The starting design is a 72-residue minibinder of three helices, and its target is a bacterial acyltransferase. It has no well-defined way of sitting on that target, so none of its residues can be assigned a contact. Every structure and every effect on binding described here is computed, not measured.

Target sequence: MRNYLRDDCMTKWNRVLPFCDLLFDRWEKAEYLGFGHGSSIYDSSMVFGKVKVGESTWIGPHTILDGSGGLTIGSYCSISAGVQIYSHDSVQWAVSGGKAEYEYQPVSIGDRCYIGPNTIIVKGVNIGDGCVIGAQSLVDRDVPAGSRAWGSPVKIIDNFDGVDDC

Starting design: SDDEAMYSAVRKMSRARELARRLRRNPDDEATRRELRQAAREAAEVFRKHPDDPDIQILRYQALRLLYKYSN

The predicted pose of the binder on its target:
């Protein structure tokens, strides 16, 4: 079975993927998770807790969607490979030697956002509609709608759709 | 050959999954429903002949689930 699925994917898509991404359907996984119509998510992507995703959002391989503190992603988003979104952390738990609890804060990403590969988004961050986040960014603050931003820590470079010009 | 039958079954399974996405958008499309069921049934029949391959039986189960979900 592995060779048949591998060969079919190569013939149809000119790609070689991990076996589970050939065996399981990305759109059916998104449907099981209650994501909006047309959304897809790779088998290698992990989903924790309460995660809401709108319509036609593409979620790349090897992503982490941590909804332990709540996570909402809008419609028509591209969440690139290796993106990690955390709605909780164990910082105070670790430094206290297990005496403090985990900390939870929701993350929101609006509609029509591009999140570049291997970007990390920390708890409590709100990204507005129409944002473009560069690859390998650390998003440790809110990003206003229509922004382009990148870096570790992230810097907001410009408004993509000219909102500042109005 | 057995290889040709298996490649055909894998393509039919891929087609059935594509048609399922269409039916989620338009559930009343009877022509698409019939094509999905035929493709999934043909794929499942080939997969059934390999009871000693657990990966084939996983894919057979998924084909049977499509038949059940889109019955009538």
């Amino acid at each position: 079975m592995r060779n048949y699925l591998r060969d079919d994917c190569m013939t149809k898509w000119n790609r070689v993927l991990p076996f589970c991404d050939l065996l399981f359907d990305r759109w059916e996984k998104a449907e099981y998770l209650g994501f909006g119509h047309g959304s897809s998510i790779y088998d290698s992507s992990m989903v924790f807790g309460k995660v809401k995703v709108g319509e036609s959002t593409w979620i790349g391989p090897h992503t982490i969607l941590d909804g332990s503190g709540g996570l909402t992603i809008g419609s028509y988003c591209s969440i690139s490979a290796g993106v990690q979104i955390y709605s909780h952390d164990s910082v105070q738990w670790a430094v206290s030697g297990g005496k403090a609890e985990y900390e939870y804060q929701p993350v929101s990403i609006g509609d029509r956002c591009y999140i570049g590969p291997n970007t990390i988004i920390v708890k409590g961050v709100n990204i507005g509609d129409g944002c473009v986040i560069g690859a390998q960014s650390l998003v440790d603050r809110d990003v206003p709608a229509g922004s382009r931003a990148w870096g570790s820590p992230v810097k907001i470079i410009d408004n993509f759709d000219g909102v500042d010009d109005c | 050959s057995d290889d040709e039958a298996m490649y055909s079954a894998v393509r039919k399974m891929s087609r059935a999954r594509e048609l399922a996405r269409r039916l989620r958008r338009n559930p009343d499309d009877e022509a698409t429903r019939r094509e999905l069921r035929q493709a999934a049934r043909e794929a499942a029949e080939v997969f059934r002949k390999h009871p000693d391959d657990p990966d084939i039986q996983i894919l057979r189960y998924q084909a049977l689930r499509l038949l059940y979900k889109y019955s009538n």

Edits are always made to the binder, and each mutant is built on and compared with the template, the best design so far.

The first mutant, M6I/Y7F/R21E, alters three positions in helix 1, none with a known partner. It scores below the template. It also remains unplaced on the target, so there are no contacts to explain the drop.

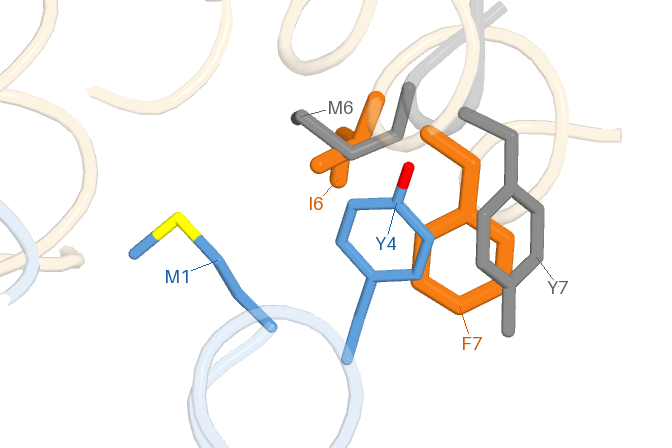
Y7F and M6I near target Met1 and Tyr4, with the old binder laid onto the new pose; old side chains are gray, new ones orange and target residues blue. Here and below, any dashes link polar atoms that lie close in one sampled model; the text goes by what most predictions agree on, which may be fewer bonds.

R25L/I58K/K69A removes positive charges from helices 1 and 3 and puts another in place of a helix 3 isoleucine, all at positions without assigned contacts. Predicted binding is weaker. No reliable pose emerges, and the cause cannot be traced to any one edit.

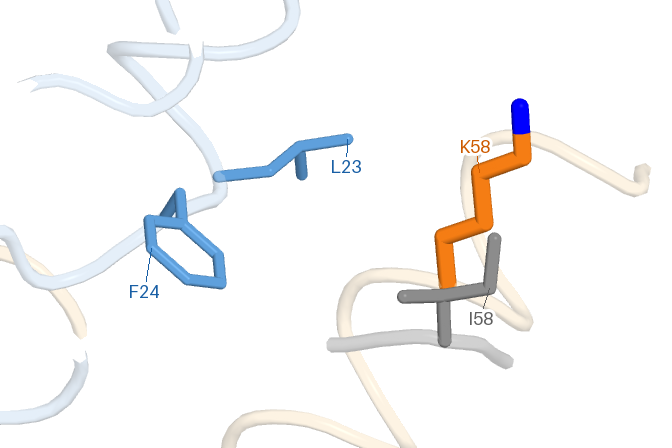
I58K with target Leu23 and Phe24.

R17S/D55I/R65L replaces three charged residues, likewise without known partners, by neutral ones. This mutant is expected to be a weaker binder. Its position on the target is still uncertain, and the starting design remains the template.

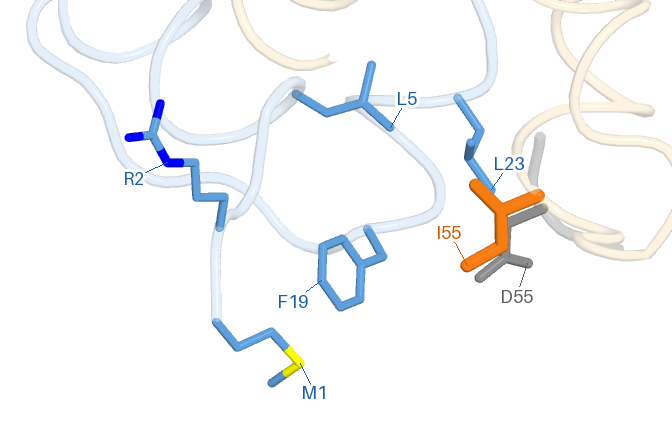
D55I with target Met1, Arg2, Leu5, Phe19 and Leu23.

Y7R/A20R/D55N adds two arginines to helix 1 and turns an aspartate in helix 3 into its neutral amide, again where no contacts are known. It scores above the template and replaces it. The binder now has a defined pose. Arg7 lies against target Tyr4 and forms a salt bridge with Asp7, Arg20 rests on target Glu28 and pairs with Glu31, and Asn55 touches target Met1 and Phe19. The arginines probably suit the acidic surface, while asparagine avoids placing a charge beside a hydrophobic patch, but their shares of the gain cannot be separated.

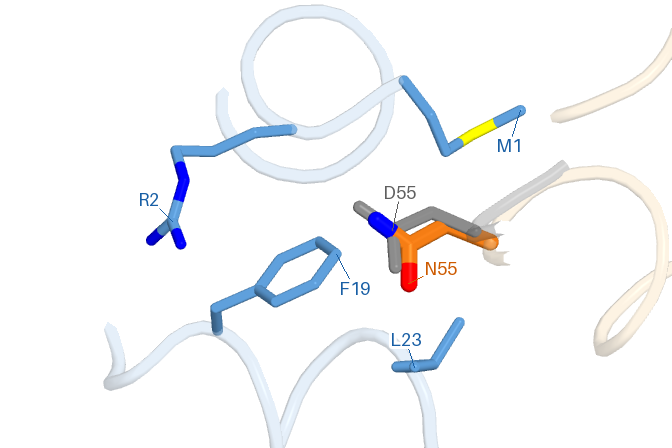
D55N with target Met1, Arg2, Phe19 and Leu23.

R11S shortens an arginine in helix 1 that only grazes target Asp8. Predicted binding is essentially unchanged, and the edit is not kept. Ser11 hydrogen-bonds to target Lys12, with backbone participation, while binder Arg24 loses its hydrogen bond to the backbone of target Phe35. Gain and loss may cancel.

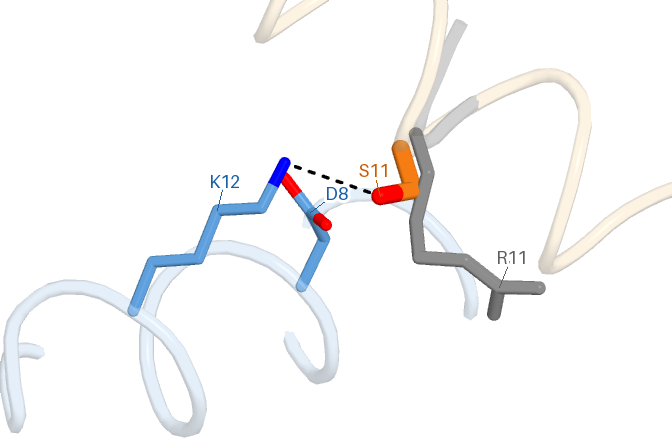
R11S with target Asp8 and Lys12.

L59W enlarges a helix 3 leucine that nestles against target Met1, Leu5 and Leu23. The mutant scores far below the template, and the defined pose disappears. Tryptophan is also hydrophobic, so the likely problem is size: its double ring may not fit the space that leucine fills.

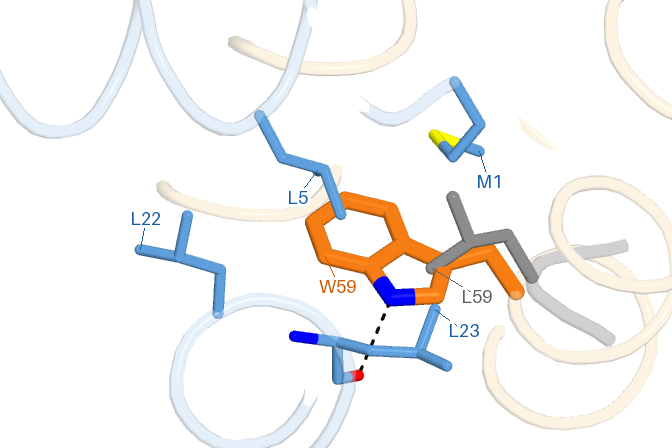
L59W with target Met1, Leu5, Leu22 and Leu23.

R11Y/R20Y/R25Y exchanges three helix 1 arginines for tyrosine. Arg11 brushes target Asp8, Arg20 engages Glu28 and Glu31, and Arg25 packs against and hydrogen-bonds to His37. The result is expected to be a weaker binder, and it cannot be placed reliably. Removing so much positive charge opposite acidic residues is a plausible cause, although the added bulk could also matter.

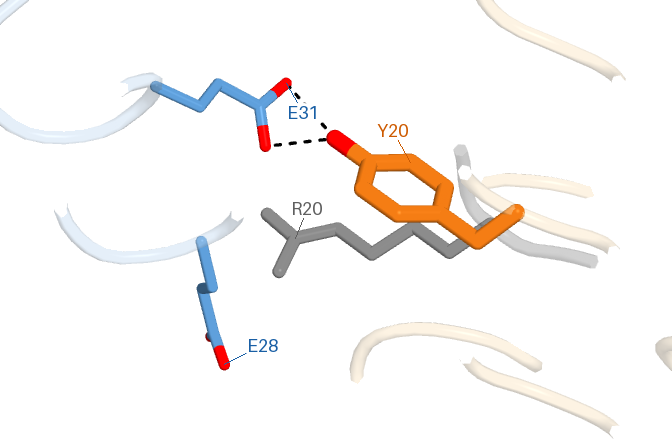
R20Y with target Glu28 and Glu31.

I56A trims a helix 3 isoleucine that leans on target Met1. Predicted binding is stronger, and this mutant becomes the template. Ala56 hardly reaches Met1, but its neighbor Asn55 gains contact with target Leu23. The smaller side chain may let the helix settle closer to the hydrophobic patch, and alanine also favors helix formation.

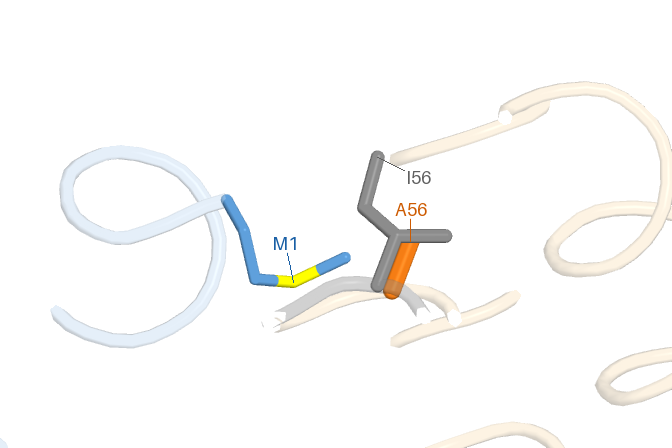
I56A with target Met1.

S14G/F47Q/A56P touches all three helices. Ser14 hydrogen-bonds to target Lys12, Phe47 rests against Met1, and Ala56 just skims that same methionine. The mutant scores far below the template and has no dependable pose. Each edit is suspect, since glycine and proline tend to destabilize helices and glutamine replaces a hydrophobic ring with a polar group.

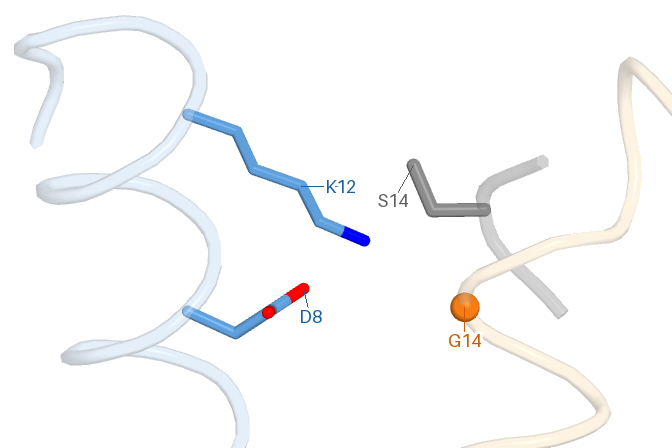
S14G with target Asp8 and Lys12.

In R17N/D53Q/A56L, the arginine being replaced hydrogen-bonds to the backbone of target Leu22 and Leu23 and lies against Asp25, while loop residue Asp53 and Ala56 make only glancing contact with Met1. Predicted binding is much weaker, and the pose is again lost. Asparagine is probably too short to reach the target backbone, and leucine restores bulk where trimming helped, though neither edit is tested alone.

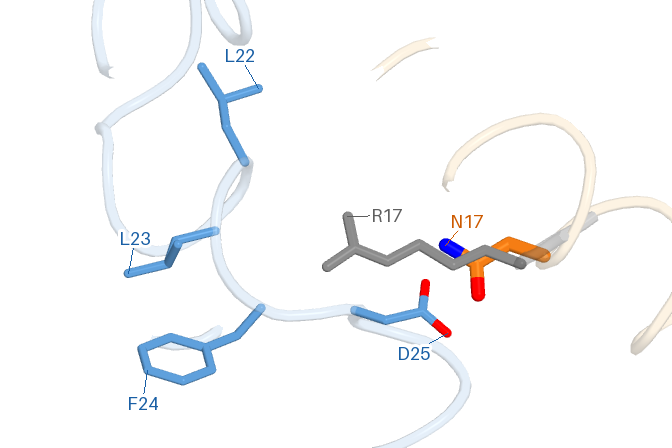
R17N with target Leu22, Leu23, Phe24 and Asp25, the mutant laid onto the template's pose.

R15D/R24F/Q62S changes two residues in helix 1 and one in helix 3. Arg15 has no lasting partner, Arg24 lies against target Glu31 and His37 and bonds to the Phe35 backbone, and Gln62 bonds to the backbone of target Leu23. This mutant is expected to be a stronger binder, and all three edits are carried forward. Asp15 forms a salt bridge with target Lys12, Phe24 packs against Trp27, His37 and Gly38, and Ser62 hydrogen-bonds to Glu28.

The rest of helix 1 adjusts as well. Binder Arg11 pairs with target Asp8, and Ser14 gains a hydrogen bond to Asp8 and contact with Trp13, while Arg20 lets go of Glu28 and Glu31. Better charge matching at Lys12 and an aromatic partner for Trp27 may both contribute.

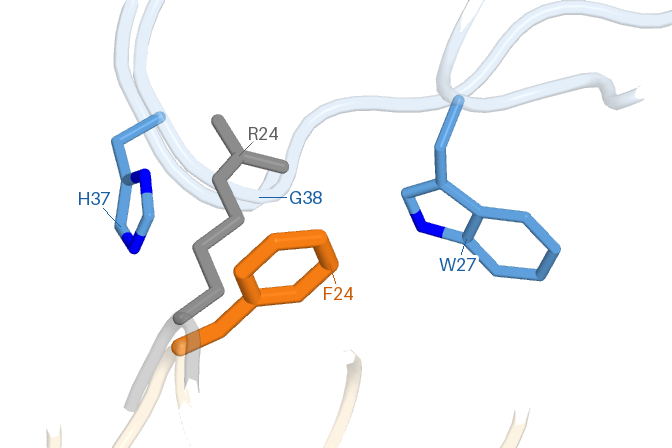
R24F with target Trp27, His37 and Gly38, the old binder laid onto the new pose.

D3S/D15L/F24Y edits Asp3, which packs and hydrogen-bonds with target Tyr4, along with Asp15, the partner of Lys12, and Phe24, which sits against Trp27, His37 and Gly38. It scores below the template. Ser3 keeps only the hydrogen bond, Tyr24 retains the phenylalanine's contacts, and Leu15 finds no stable partner. The salt bridges from binder Arg7 and Arg11 also vanish, as does the contact of Ser14 with target Trp13. The loss of charge pairing along helix 1 seems a likelier cause than the extra hydroxyl at position 24.

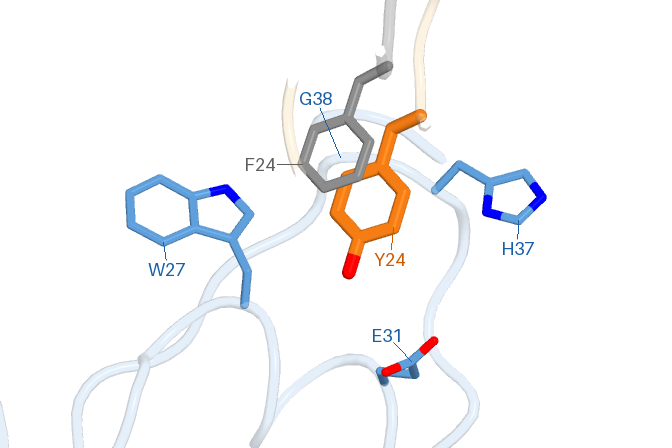
F24Y with target Trp27, Glu31, His37 and Gly38.

R11S now recurs on a template in which Arg11 forms a salt bridge with target Asp8 and lies against Lys12. Predicted binding is stronger, and the edit is kept. Ser11 makes the same hydrogen bonds to Lys12 as before, while the salt bridges from binder Glu18 to Lys12 and from binder Arg65 to target Glu28 drop out. With Asp15 now holding the lysine, removing an adjacent positive charge may count for more than it did earlier. The value of an edit evidently depends on the design around it.

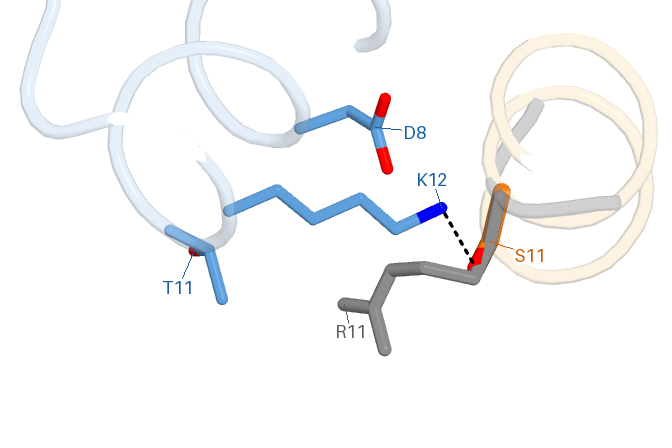
R11S with target Asp8, Thr11 and Lys12.

S11P puts proline in place of that serine, the hydrogen-bonding partner of target Lys12. The mutant is expected to be a far weaker binder, and no clear pose survives. Proline has neither the hydroxyl nor the backbone NH that a helix needs, so it probably distorts helix 1 where it meets the target.

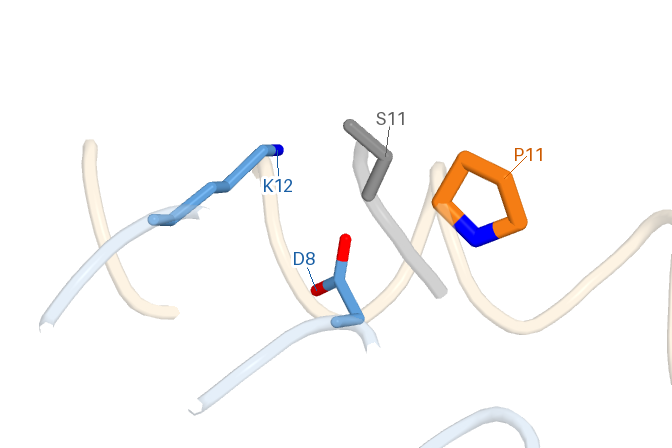
S11P with target Asp8 and Lys12.

S14N/L59V/S62N lengthens two serines and shortens a leucine. Ser14 bonds to target Asp8 and Lys12 and touches Trp13, Leu59 packs against Met1 and Leu23, and Ser62 bonds to Glu28. This combination scores below the template. Asn14 keeps the bond to Asp8 but merely touches Lys12 and Trp13, Val59 reaches only Met1, and Asn62 switches to the Leu23 backbone. Binder Val10 gains contact with Met1, but Ser11 loses its backbone bond with Lys12, and Arg17 its bonds to the backbone of Leu22 and Leu23. Modest size changes appear to shift the binder enough to break bonds elsewhere.

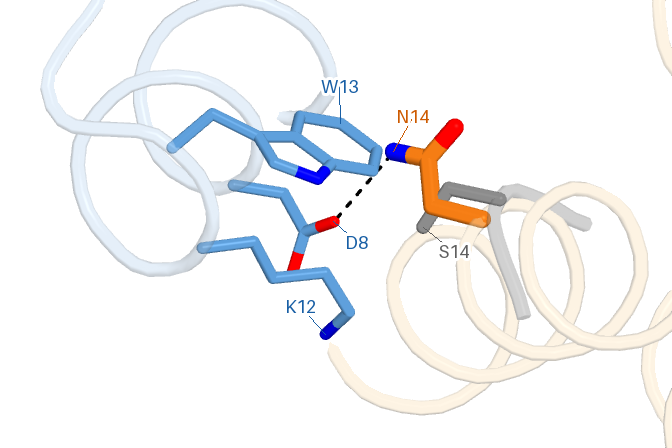
S14N with target Asp8, Lys12 and Trp13.

F47T replaces the helix 2 phenylalanine that rests on target Met1. Predicted binding is much weaker. Thr47 makes no persistent contact with the target, which suggests that a large hydrophobic side chain is needed to reach the methionine, in keeping with the earlier mutant containing F47Q. The ring may also help hold the binder's helices together.

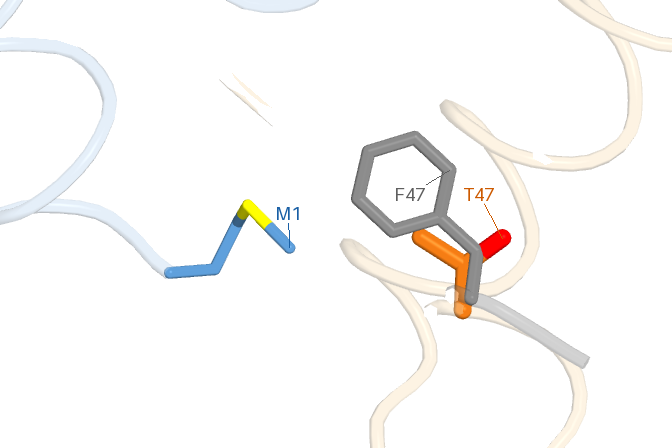
F47T with target Met1.

The best design overall carries Y7R/R11S/R15D/A20R/R24F/D55N/I56A/Q62S. It scores far above the starting design, and its interface is predicted with confidence.

Final design: SDDEAMRSAVSKMSDARELRRRLFRNPDDEATRRELRQAAREAAEVFRKHPDDPNAQILRYSALRLLYKYSN

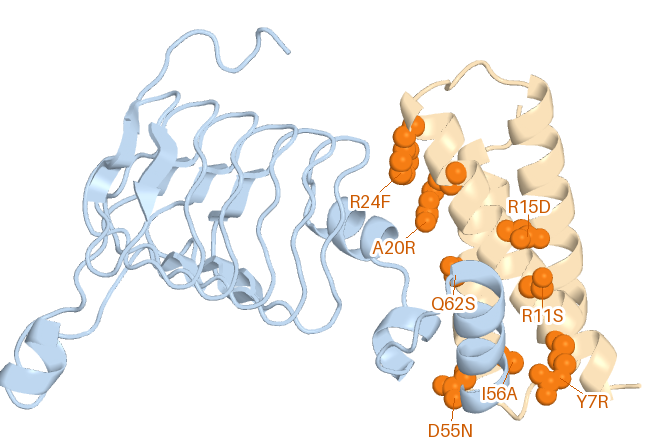
The whole final complex, with the target in pale blue, the binder in pale orange and side chains that differ from the start as orange spheres.

The predictions favor a binder that covers the target's hydrophobic patch of Met1, Leu5, Phe19 and Leu23 with carefully sized side chains. The clearest preferences, each from a single edit, are for phenylalanine over threonine at binder position 47, leucine over tryptophan at 59 and alanine over isoleucine at 56. Binder Met6, Val10, Ile58 and the neutral Asn55 complete this surface, and farther along, an aromatic residue at 24 meets target Trp27.

Around that patch, the favored design matches the target's polar groups, though most of this evidence comes from combined edits. Target Lys12 is held by small serines at binder positions 11 and 14 and an aspartate at 15, and target Glu28 accepts a hydrogen bond from Ser62. Long basic side chains serve elsewhere: binder Arg7 pairs with target Asp7, Arg20 with Asp25, and Arg65 and Lys69 with Glu31, while Arg17 reaches the backbone of Leu22 and Leu23. The predictions argue against proline within the contacting helices, extra bulk at 56 or 59, a small or polar residue at 47, and stripping away the charges that pair with the target.